# Substitutions in a minibinder against archaeal Ssb

The target is Ssb, an archaeal single-stranded DNA binding protein: MIAQLIPGMKDLKINGKIDSKSEKRSVNTRYGKTFVCDVLLKDESGKVELTLWGDQAGLVKEGDNVEIHGAYTTEWQGITKLNIPKSGEIKKV

The starting design is an 87-residue minibinder: NKKERRFMKRTYDRAEALFKQVEEQLSEDEKEDAGMRLETALSGMEESEDLEEFKRYLRLFLYRLAFALDDDSIDVDEVFEEIVSEQ

This is the structural model for those sequences.
Amino acid sequence: MIAQLIPGMKDLKINGKIDSKSEKRSVNTRYGKTFVCDVLLKDESGKVELTLWGDQAGLVKEGDNVEIHGAYTTEWQGITKLNIPKSGEIKKV
Amino acid sequence: NKKERRFMKRTYDRAEALFKQVEEQLSEDEKEDAGMRLETALSGMEESEDLEEFKRYLRLFLYRLAFALDDDSIDVDEVFEEIVSEQ
Repeated sequence: MIAQLIPGMKDLKINGKIDSKSEKRSVNTRYGKTFVCDVLLKDESGKVELTLWGDQAGLVKEGDNVEIHGAYTTEWQGITKLNIPKSGEIKKV
Repeated sequence: NKKERRFMKRTYDRAEALFKQVEEQLSEDEKEDAGMRLETALSGMEESEDLEEFKRYLRLFLYRLAFALDDDSIDVDEVFEEIVSEQ
């Protein structure tokens, strides 16, 4: 349940729908330039901001139902954020 | 103020040293993901204009560090408050 997410969780399995998707922003790294964007992921319990990096950002659009594996949470300005590492997965269902 | 700048410098130096130690233990794939995410948080700390911005990046760094270490014993909120209390 999205409403139960708090910062510091890991190995999460989450199902939800993409409620909205932000504009991409660039991040410079020593491995080159990459892109991040934020999506708002919702289920029956609530919504959480999910940060997508690189190729993940191009896999989903508003309205898609997704299944997420191996996710973890962080915090920014008092708000829980969801993240999917490279070892994790996001897929349309 | 000068007290805040000294705290930020000291804390940044400690975070950078810890990042380098952790990076040595990461696989090549982990460096390009977990390592990269840690580095971007560290850069945010370095480039912060005030203490509140610095604290946001510090907290982000700690969450990413806890994930990278895969260490369930790390309580990020507790570690963060301990660091900030040293101002």

The site consists of strands and loops. The binder's second helix lies against target Thr29 to Tyr31, Trp53 and Ile84 to Lys86, while its third covers target Pro7, Gly8 and much of the stretch from Tyr72 to Gln77. Target Lys10, Arg30, Glu75 and Lys86 supply charges. All structures and binding outcomes here are computational predictions, and none comes from an assay.

Each step is made on the best design so far, called the working design, and compared with it.

## Step 1: E23W

What happens when binder Glu23, which forms a salt bridge from helix 1 to target Arg30, becomes tryptophan?

The substitution is predicted to be damaging and is dropped. The variant has no reliably modelled binding position, so its contacts are unknown. The bulky indole may be hard to accommodate beside the target loop.

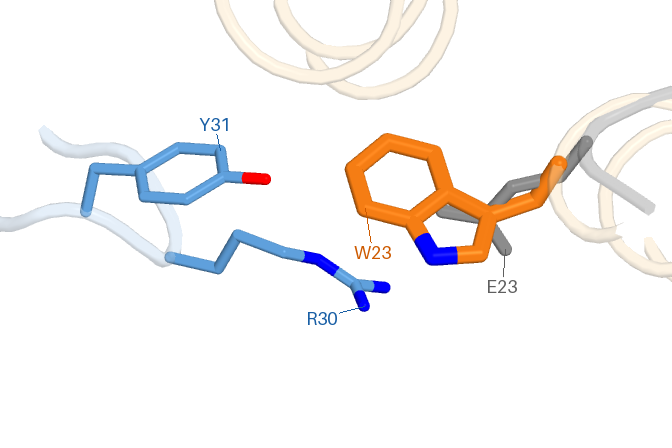
E23W near target Arg30 and Tyr31, with the old side chain gray, the new one orange and target residues blue. Dashes in these pictures mark polar contacts in a single prediction; some don't hold up in repeat predictions, and the text doesn't count them.

## Step 2: R64Y

Binder Arg64, in helix 3, only grazes target Trp53 and Tyr72. How does tyrosine compare?

It is expected to enhance affinity greatly and enters the working design. Tyr64 rests against target Tyr72 and Thr74, suggesting that a ring suits this uncharged patch better than a flexible cation. Elsewhere, binder Arg37 gains a hydrogen bond to target Asn83, and binder Glu39 gains one to the backbone of target Arg30.

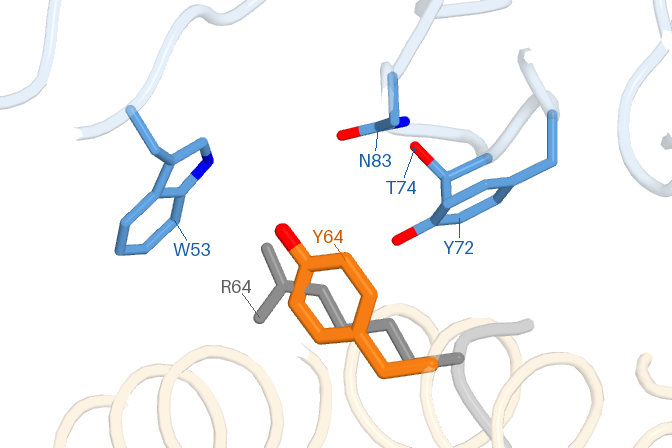
R64Y among target Trp53, Tyr72, Thr74 and Asn83.

## Step 3: R59K

In helix 3, binder Arg59 lies against target Glu75 in a salt bridge. What does lysine do here?

It is predicted to be tolerated, with no clear gain, so arginine stays. Lys59 keeps both the contact and the bridge, probably because either long, positive side chain can reach the carboxylate.

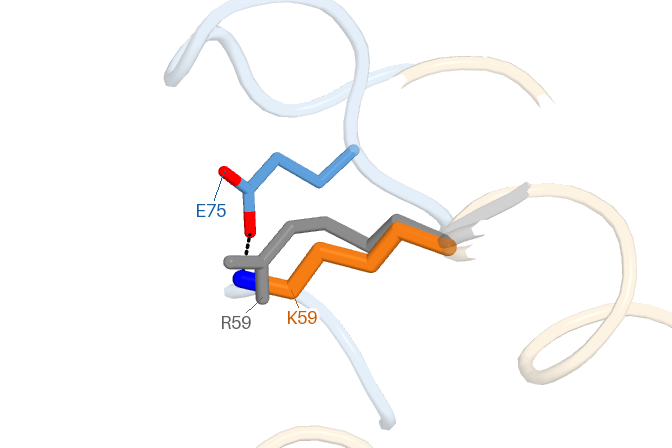
R59K beside target Glu75.

## Step 4: R59Y and Y64F

What if binder Arg59, paired with target Glu75, becomes tyrosine while binder Tyr64, against target Tyr72 and Thr74, becomes phenylalanine?

The pair is expected to reduce affinity sharply and is set aside. No dependable complex emerges. One substitution removes a positive charge and the other a hydroxyl, and either or both could be responsible.

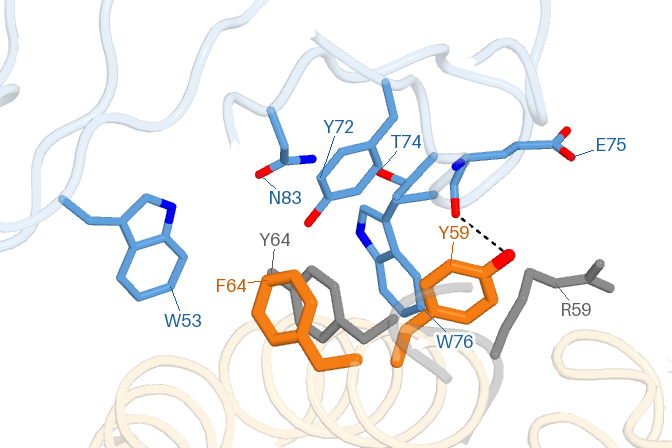
R59Y and Y64F with target Trp53, Tyr72, Thr74, Glu75 and Trp76.

## Step 5: F19I

Binder Phe19, in helix 1, leans on target Arg30. How does the smaller, branched isoleucine fare?

It is predicted to be advantageous and is carried forward. Ile19 hardly reaches target Arg30, and other contacts shift: binder Glu32 replaces binder Lys31 against target Tyr31, binder Phe67 meets target Lys10, and the hydrogen bond to target Asn83 disappears. Removing the ring may let the binder settle differently, but the contacts do not clearly explain the gain.

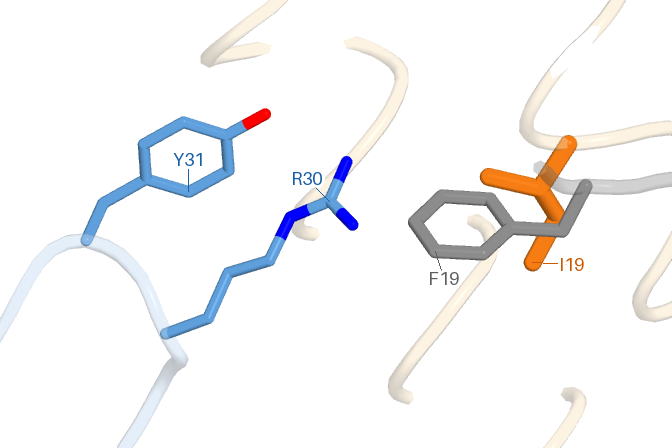
F19I near target Arg30 and Tyr31.

## Step 6: E39L and F67L

Binder Glu39, in helix 2, forms a salt bridge with target Arg30, and binder Phe67, in helix 3, touches target Lys10, Tyr72 and Pro85. What follows when both become leucine?

The combination is predicted to be very harmful and is not kept. The binder cannot be placed with confidence. It gives up a charge pair and an aromatic ring together, and this step alone cannot separate their effects.

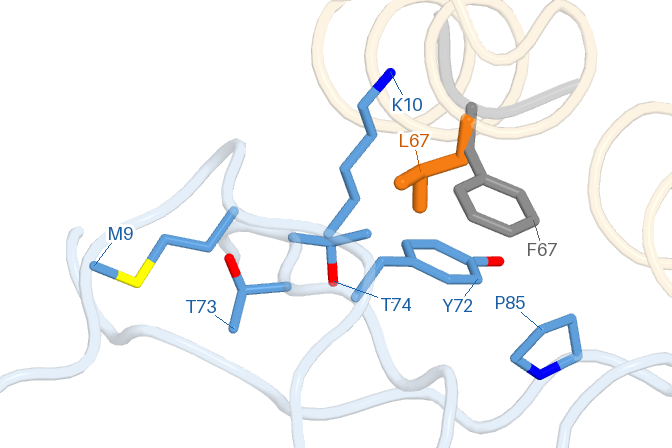
F67L, laid onto the earlier design's pose, near target Lys10, Tyr72, Thr74 and Pro85.

## Step 7: G35V and E39W

Along helix 2, binder Gly35 scarcely meets target Tyr31, while binder Glu39 pairs with target Arg30. What comes of valine at 35 and tryptophan at 39?

Together they are expected to enhance affinity, and both join the working design. Val35 presses against target Tyr31, and Trp39 lies along target Arg30 without the salt bridge. Binder Asp29 also loses its bridge to target Lys86. Added nonpolar contact, or replacing a flexible glycine within a helix, may outweigh these losses, though neither substitution is tested alone.

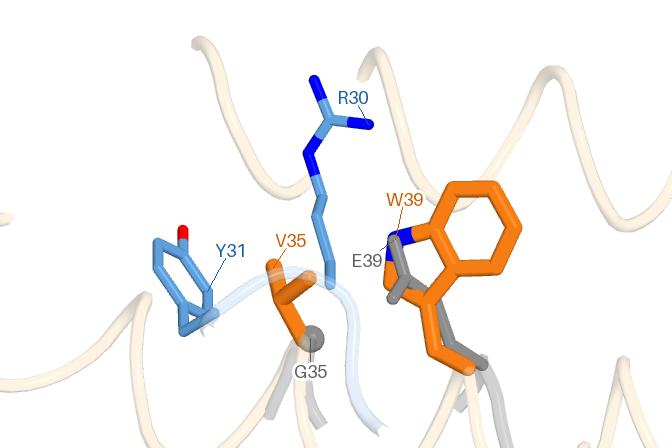
G35V and E39W beside target Arg30 and Tyr31.

## Step 8: W39D

With binder Trp39 now resting on target Arg30, what is the effect of aspartate?

The exchange is predicted to be harmless but no improvement, so tryptophan remains. Asp39 forms a salt bridge with target Arg30 and a hydrogen bond to its backbone. This arginine apparently accepts an acidic partner about as readily as an aromatic one.

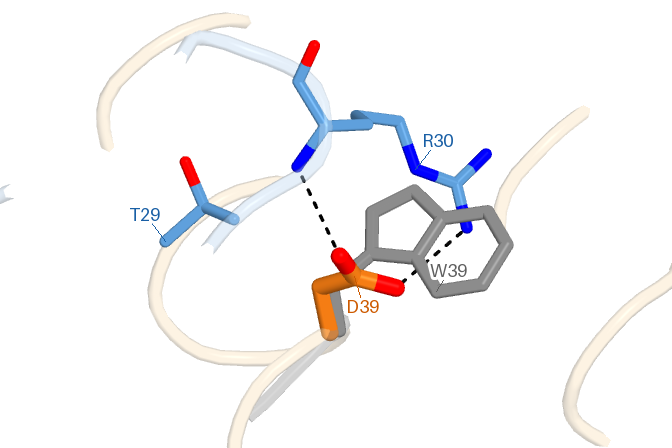
W39D with target Thr29 and Arg30.

## Step 9: R59K

In the current working design, binder Arg59 touches target Glu75 without a salt bridge. How does lysine behave in this setting?

Predicted affinity is essentially unchanged, and arginine is retained. Lys59 makes the bridge, and binder Tyr63 gains a hydrogen bond to the same glutamate. The cost of taking polar groups out of water may offset these additions.

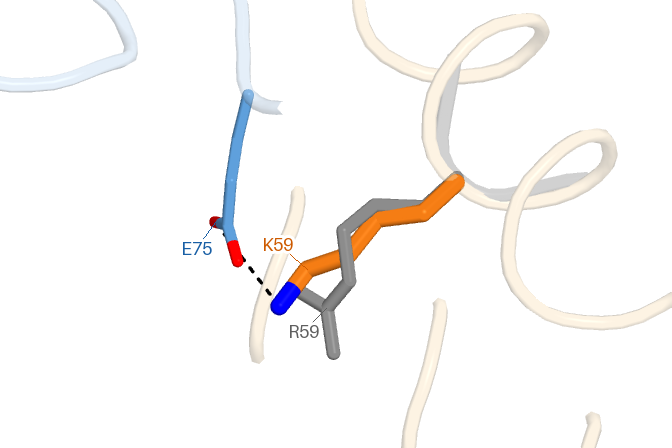
R59K next to target Glu75.

## Step 10: D72W

Binder Asp72, in the loop after helix 3, forms a salt bridge with target Lys10. What if it becomes tryptophan?

This is predicted to be severely damaging, so aspartate stays. Trp72 touches target Gly8, Lys10 and Tyr72, but the bridge is gone and binder Phe67 loses contact with that lysine. Broader contact seems a poor trade for a complementary charge here.

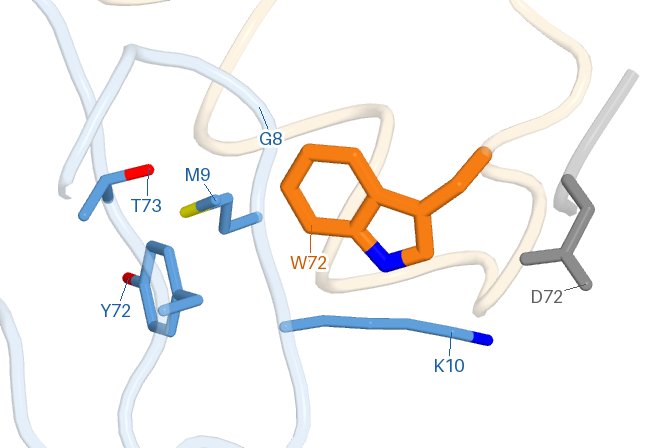
D72W among target Gly8, Met9, Lys10, Tyr72 and Thr73.

## Step 11: Y64F and F67Y

Binder Tyr64 contacts target Tyr72 and Thr74, and binder Phe67 contacts target Lys10, Tyr72 and Pro85. What happens when the two exchange identities?

A large drop in affinity is expected, and the swap is discarded. No trustworthy binding position is found. Both rings survive, so the placement of the hydroxyl probably matters, whether through its removal at 64, its arrival at 67, or both.

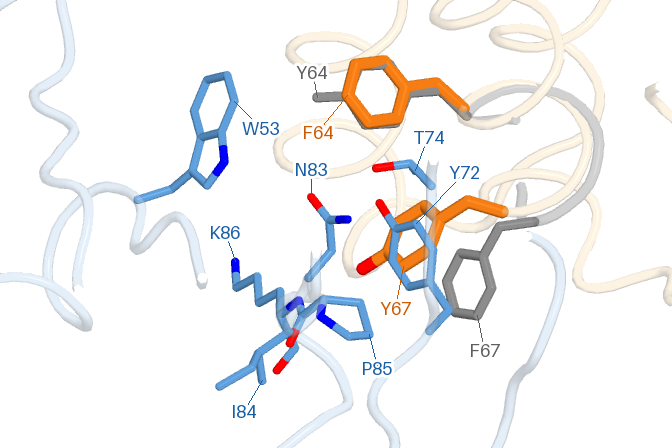
Y64F and F67Y, laid onto the earlier design's pose, near target Trp53, Tyr72, Thr74 and Pro85.

## Step 12: V35T and M36T

On helix 2, binder Val35 meets target Tyr31, and binder Met36 meets target Thr29 and Trp53. How does threonine do at both positions?

The pair is predicted to be tolerated without benefit, leaving the working design as it is. Both threonines preserve those contacts, and Thr35 adds a hydrogen bond to target Tyr31. Threonine resembles valine in shape, which may explain its fit at 35.

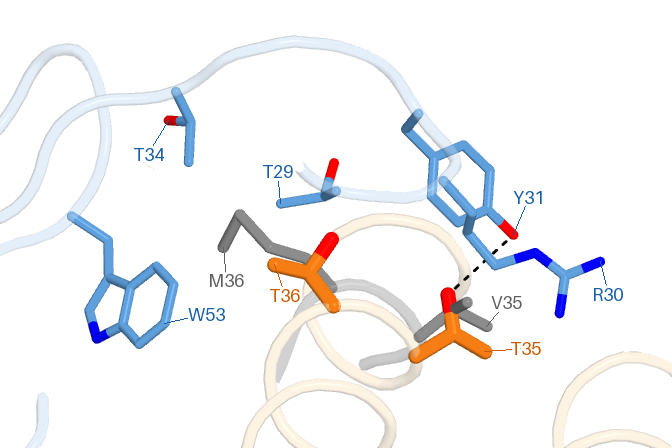
V35T and M36T with target Thr29, Tyr31, Thr34 and Trp53.

## Step 13: E23D and E32M

Binder Glu23 pairs with target Arg30, and binder Glu32, in helix 2, lies against target Tyr31. What results from aspartate at 23 and methionine at 32?

They are expected to reduce affinity greatly, and neither is kept. The shorter Asp23 loses the salt bridge and only brushes target Tyr31, while Met32 maintains contact with that ring. Removing an acid that can pair with target Lys86 may contribute, but the effects of the two substitutions cannot be separated.

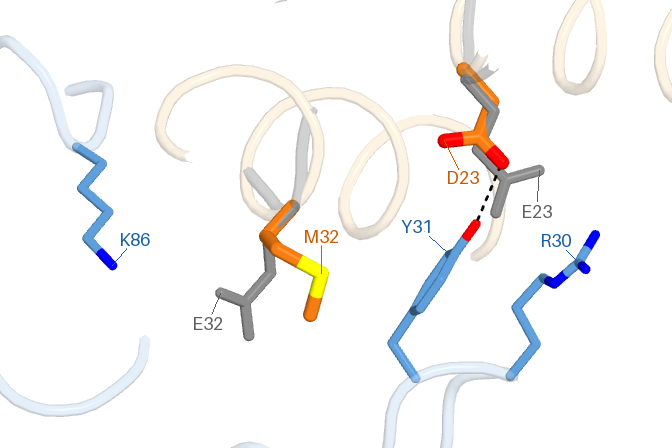
E23D and E32M near target Arg30, Tyr31 and Lys86.

## Step 14: F67L

What does leucine alone do in place of binder Phe67, which sits among target Lys10, Tyr72 and Pro85?

It is predicted to be highly damaging, and phenylalanine stays. The modelled complex is too uncertain to give contacts. A flat ring probably fits against tyrosine and proline in a way that branched leucine cannot, and this substitution could by itself account for step 6.

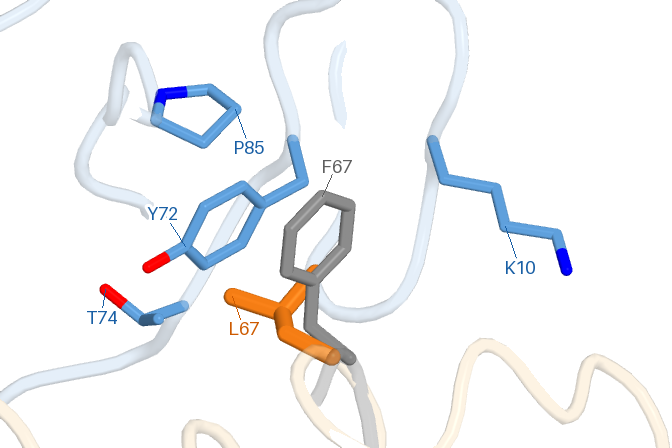
F67L, laid onto the earlier design's pose, with target Lys10, Tyr72, Thr74 and Pro85.

## Step 15: M36Y and R56V

Binder Met36 touches target Thr29 and Trp53, while binder Arg56, in helix 3, runs along target Trp76 and Gln77. What if they become tyrosine and valine, respectively?

The pair is predicted to be very harmful and is left behind. No convincing bound arrangement appears. Tyrosine might crowd the target, or valine might be too short to cover target Trp76, but the cause is unresolved.

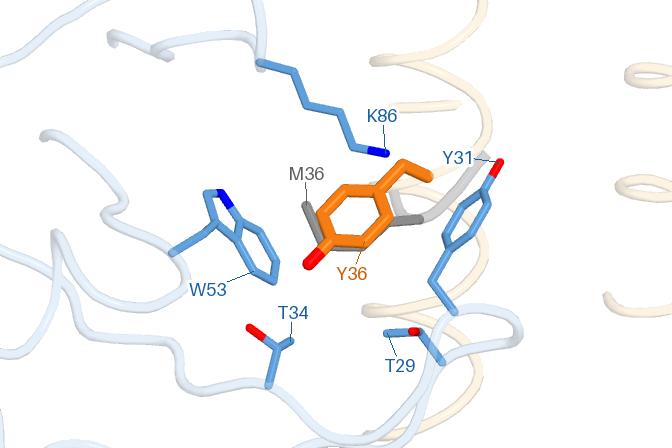
M36Y near target Thr29, Tyr31, Thr34, Trp53 and Lys86.

## Step 16: E23A and D29Y

Binder Glu23 bridges to target Arg30, and binder Asp29, in the loop before helix 2, makes only marginal contact with target Lys86. How do alanine at 23 and tyrosine at 29 fare?

They are predicted to be helpful, and both are adopted. Tyr29 lies against target Lys86 and Ser87 and hydrogen-bonds to the lysine's backbone. Ala23 has no lasting target contact, and binder Met36 leaves target Trp53. The tyrosine's contacts plausibly outweigh the lost bridge, although alanine could also help by stabilizing helix 1.

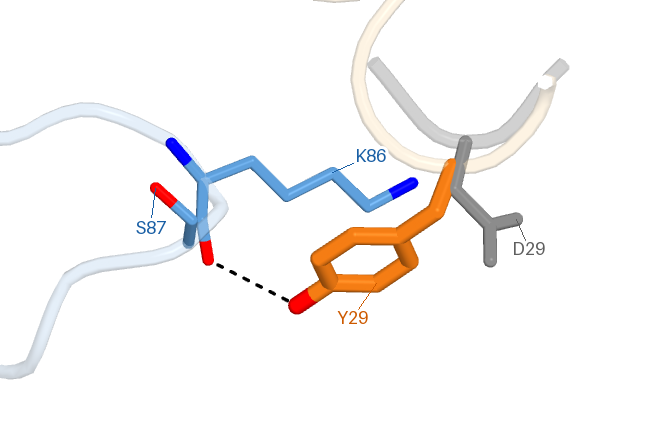
D29Y beside target Lys86 and Ser87.

## Step 17: M36L

Binder Met36 now reaches target Thr29 and the run from Tyr31 to Thr34. What does leucine make of this position?

It is predicted to be harmless but offers no advantage, so methionine is kept. Leu36 still touches target Tyr31, Gly32 and Thr34, suggesting that a similarly sized nonpolar side chain suffices despite the lost contacts.

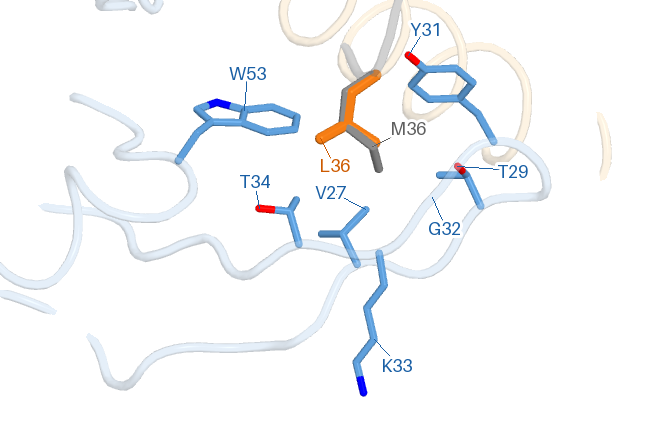
M36L with target Val27, Thr29, Tyr31 to Thr34, and Trp53.

## The design with F19I, E23A, D29Y, G35V, E39W and R64Y

The best design overall comes from step 16 and is predicted to bind far better than the start: NKKERRFMKRTYDRAEALIKQVAEQLSEYEKEDAVMRLWTALSGMEESEDLEEFKRYLRLFLYYLAFALDDDSIDVDEVFEEIVSEQ

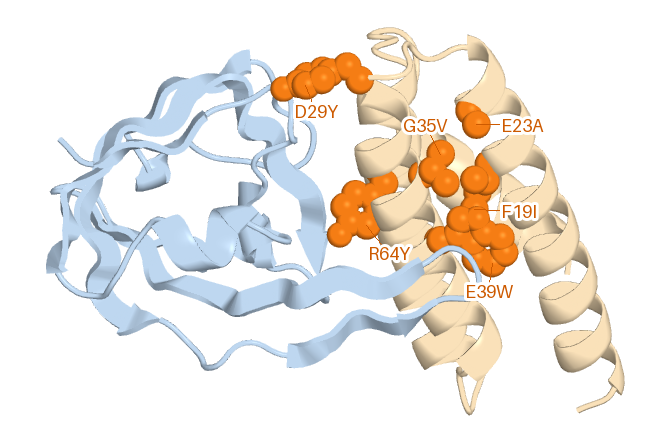
The final complex, with the target pale blue, the binder pale orange and side chains that differ from the start as orange spheres.

What does this target want from a binder?

The predictions favor aromatic residues on helix 3, above all binder Tyr64 against target Tyr72 and Thr74, and binder Phe67 against target Lys10, Tyr72 and Pro85. They also favor an acid at binder position 72 for target Lys10, and accept arginine or lysine at 59 opposite target Glu75. Binder Arg56, Tyr57 and Leu60 cover target Trp76, though none is varied alone.

Helix 2 allows more choice: valine or threonine at 35, methionine, leucine or threonine at 36, and tryptophan or aspartate at 39. Elsewhere on the binder, Ile19 is favored, as is Tyr29 together with Ala23.

The predictions argue against leucine at binder position 67 and tryptophan at 23 or 72. They also disfavor Y64F with either R59Y or F67Y, E23D with E32M, and M36Y with R56V, although those warnings apply only to the pairs.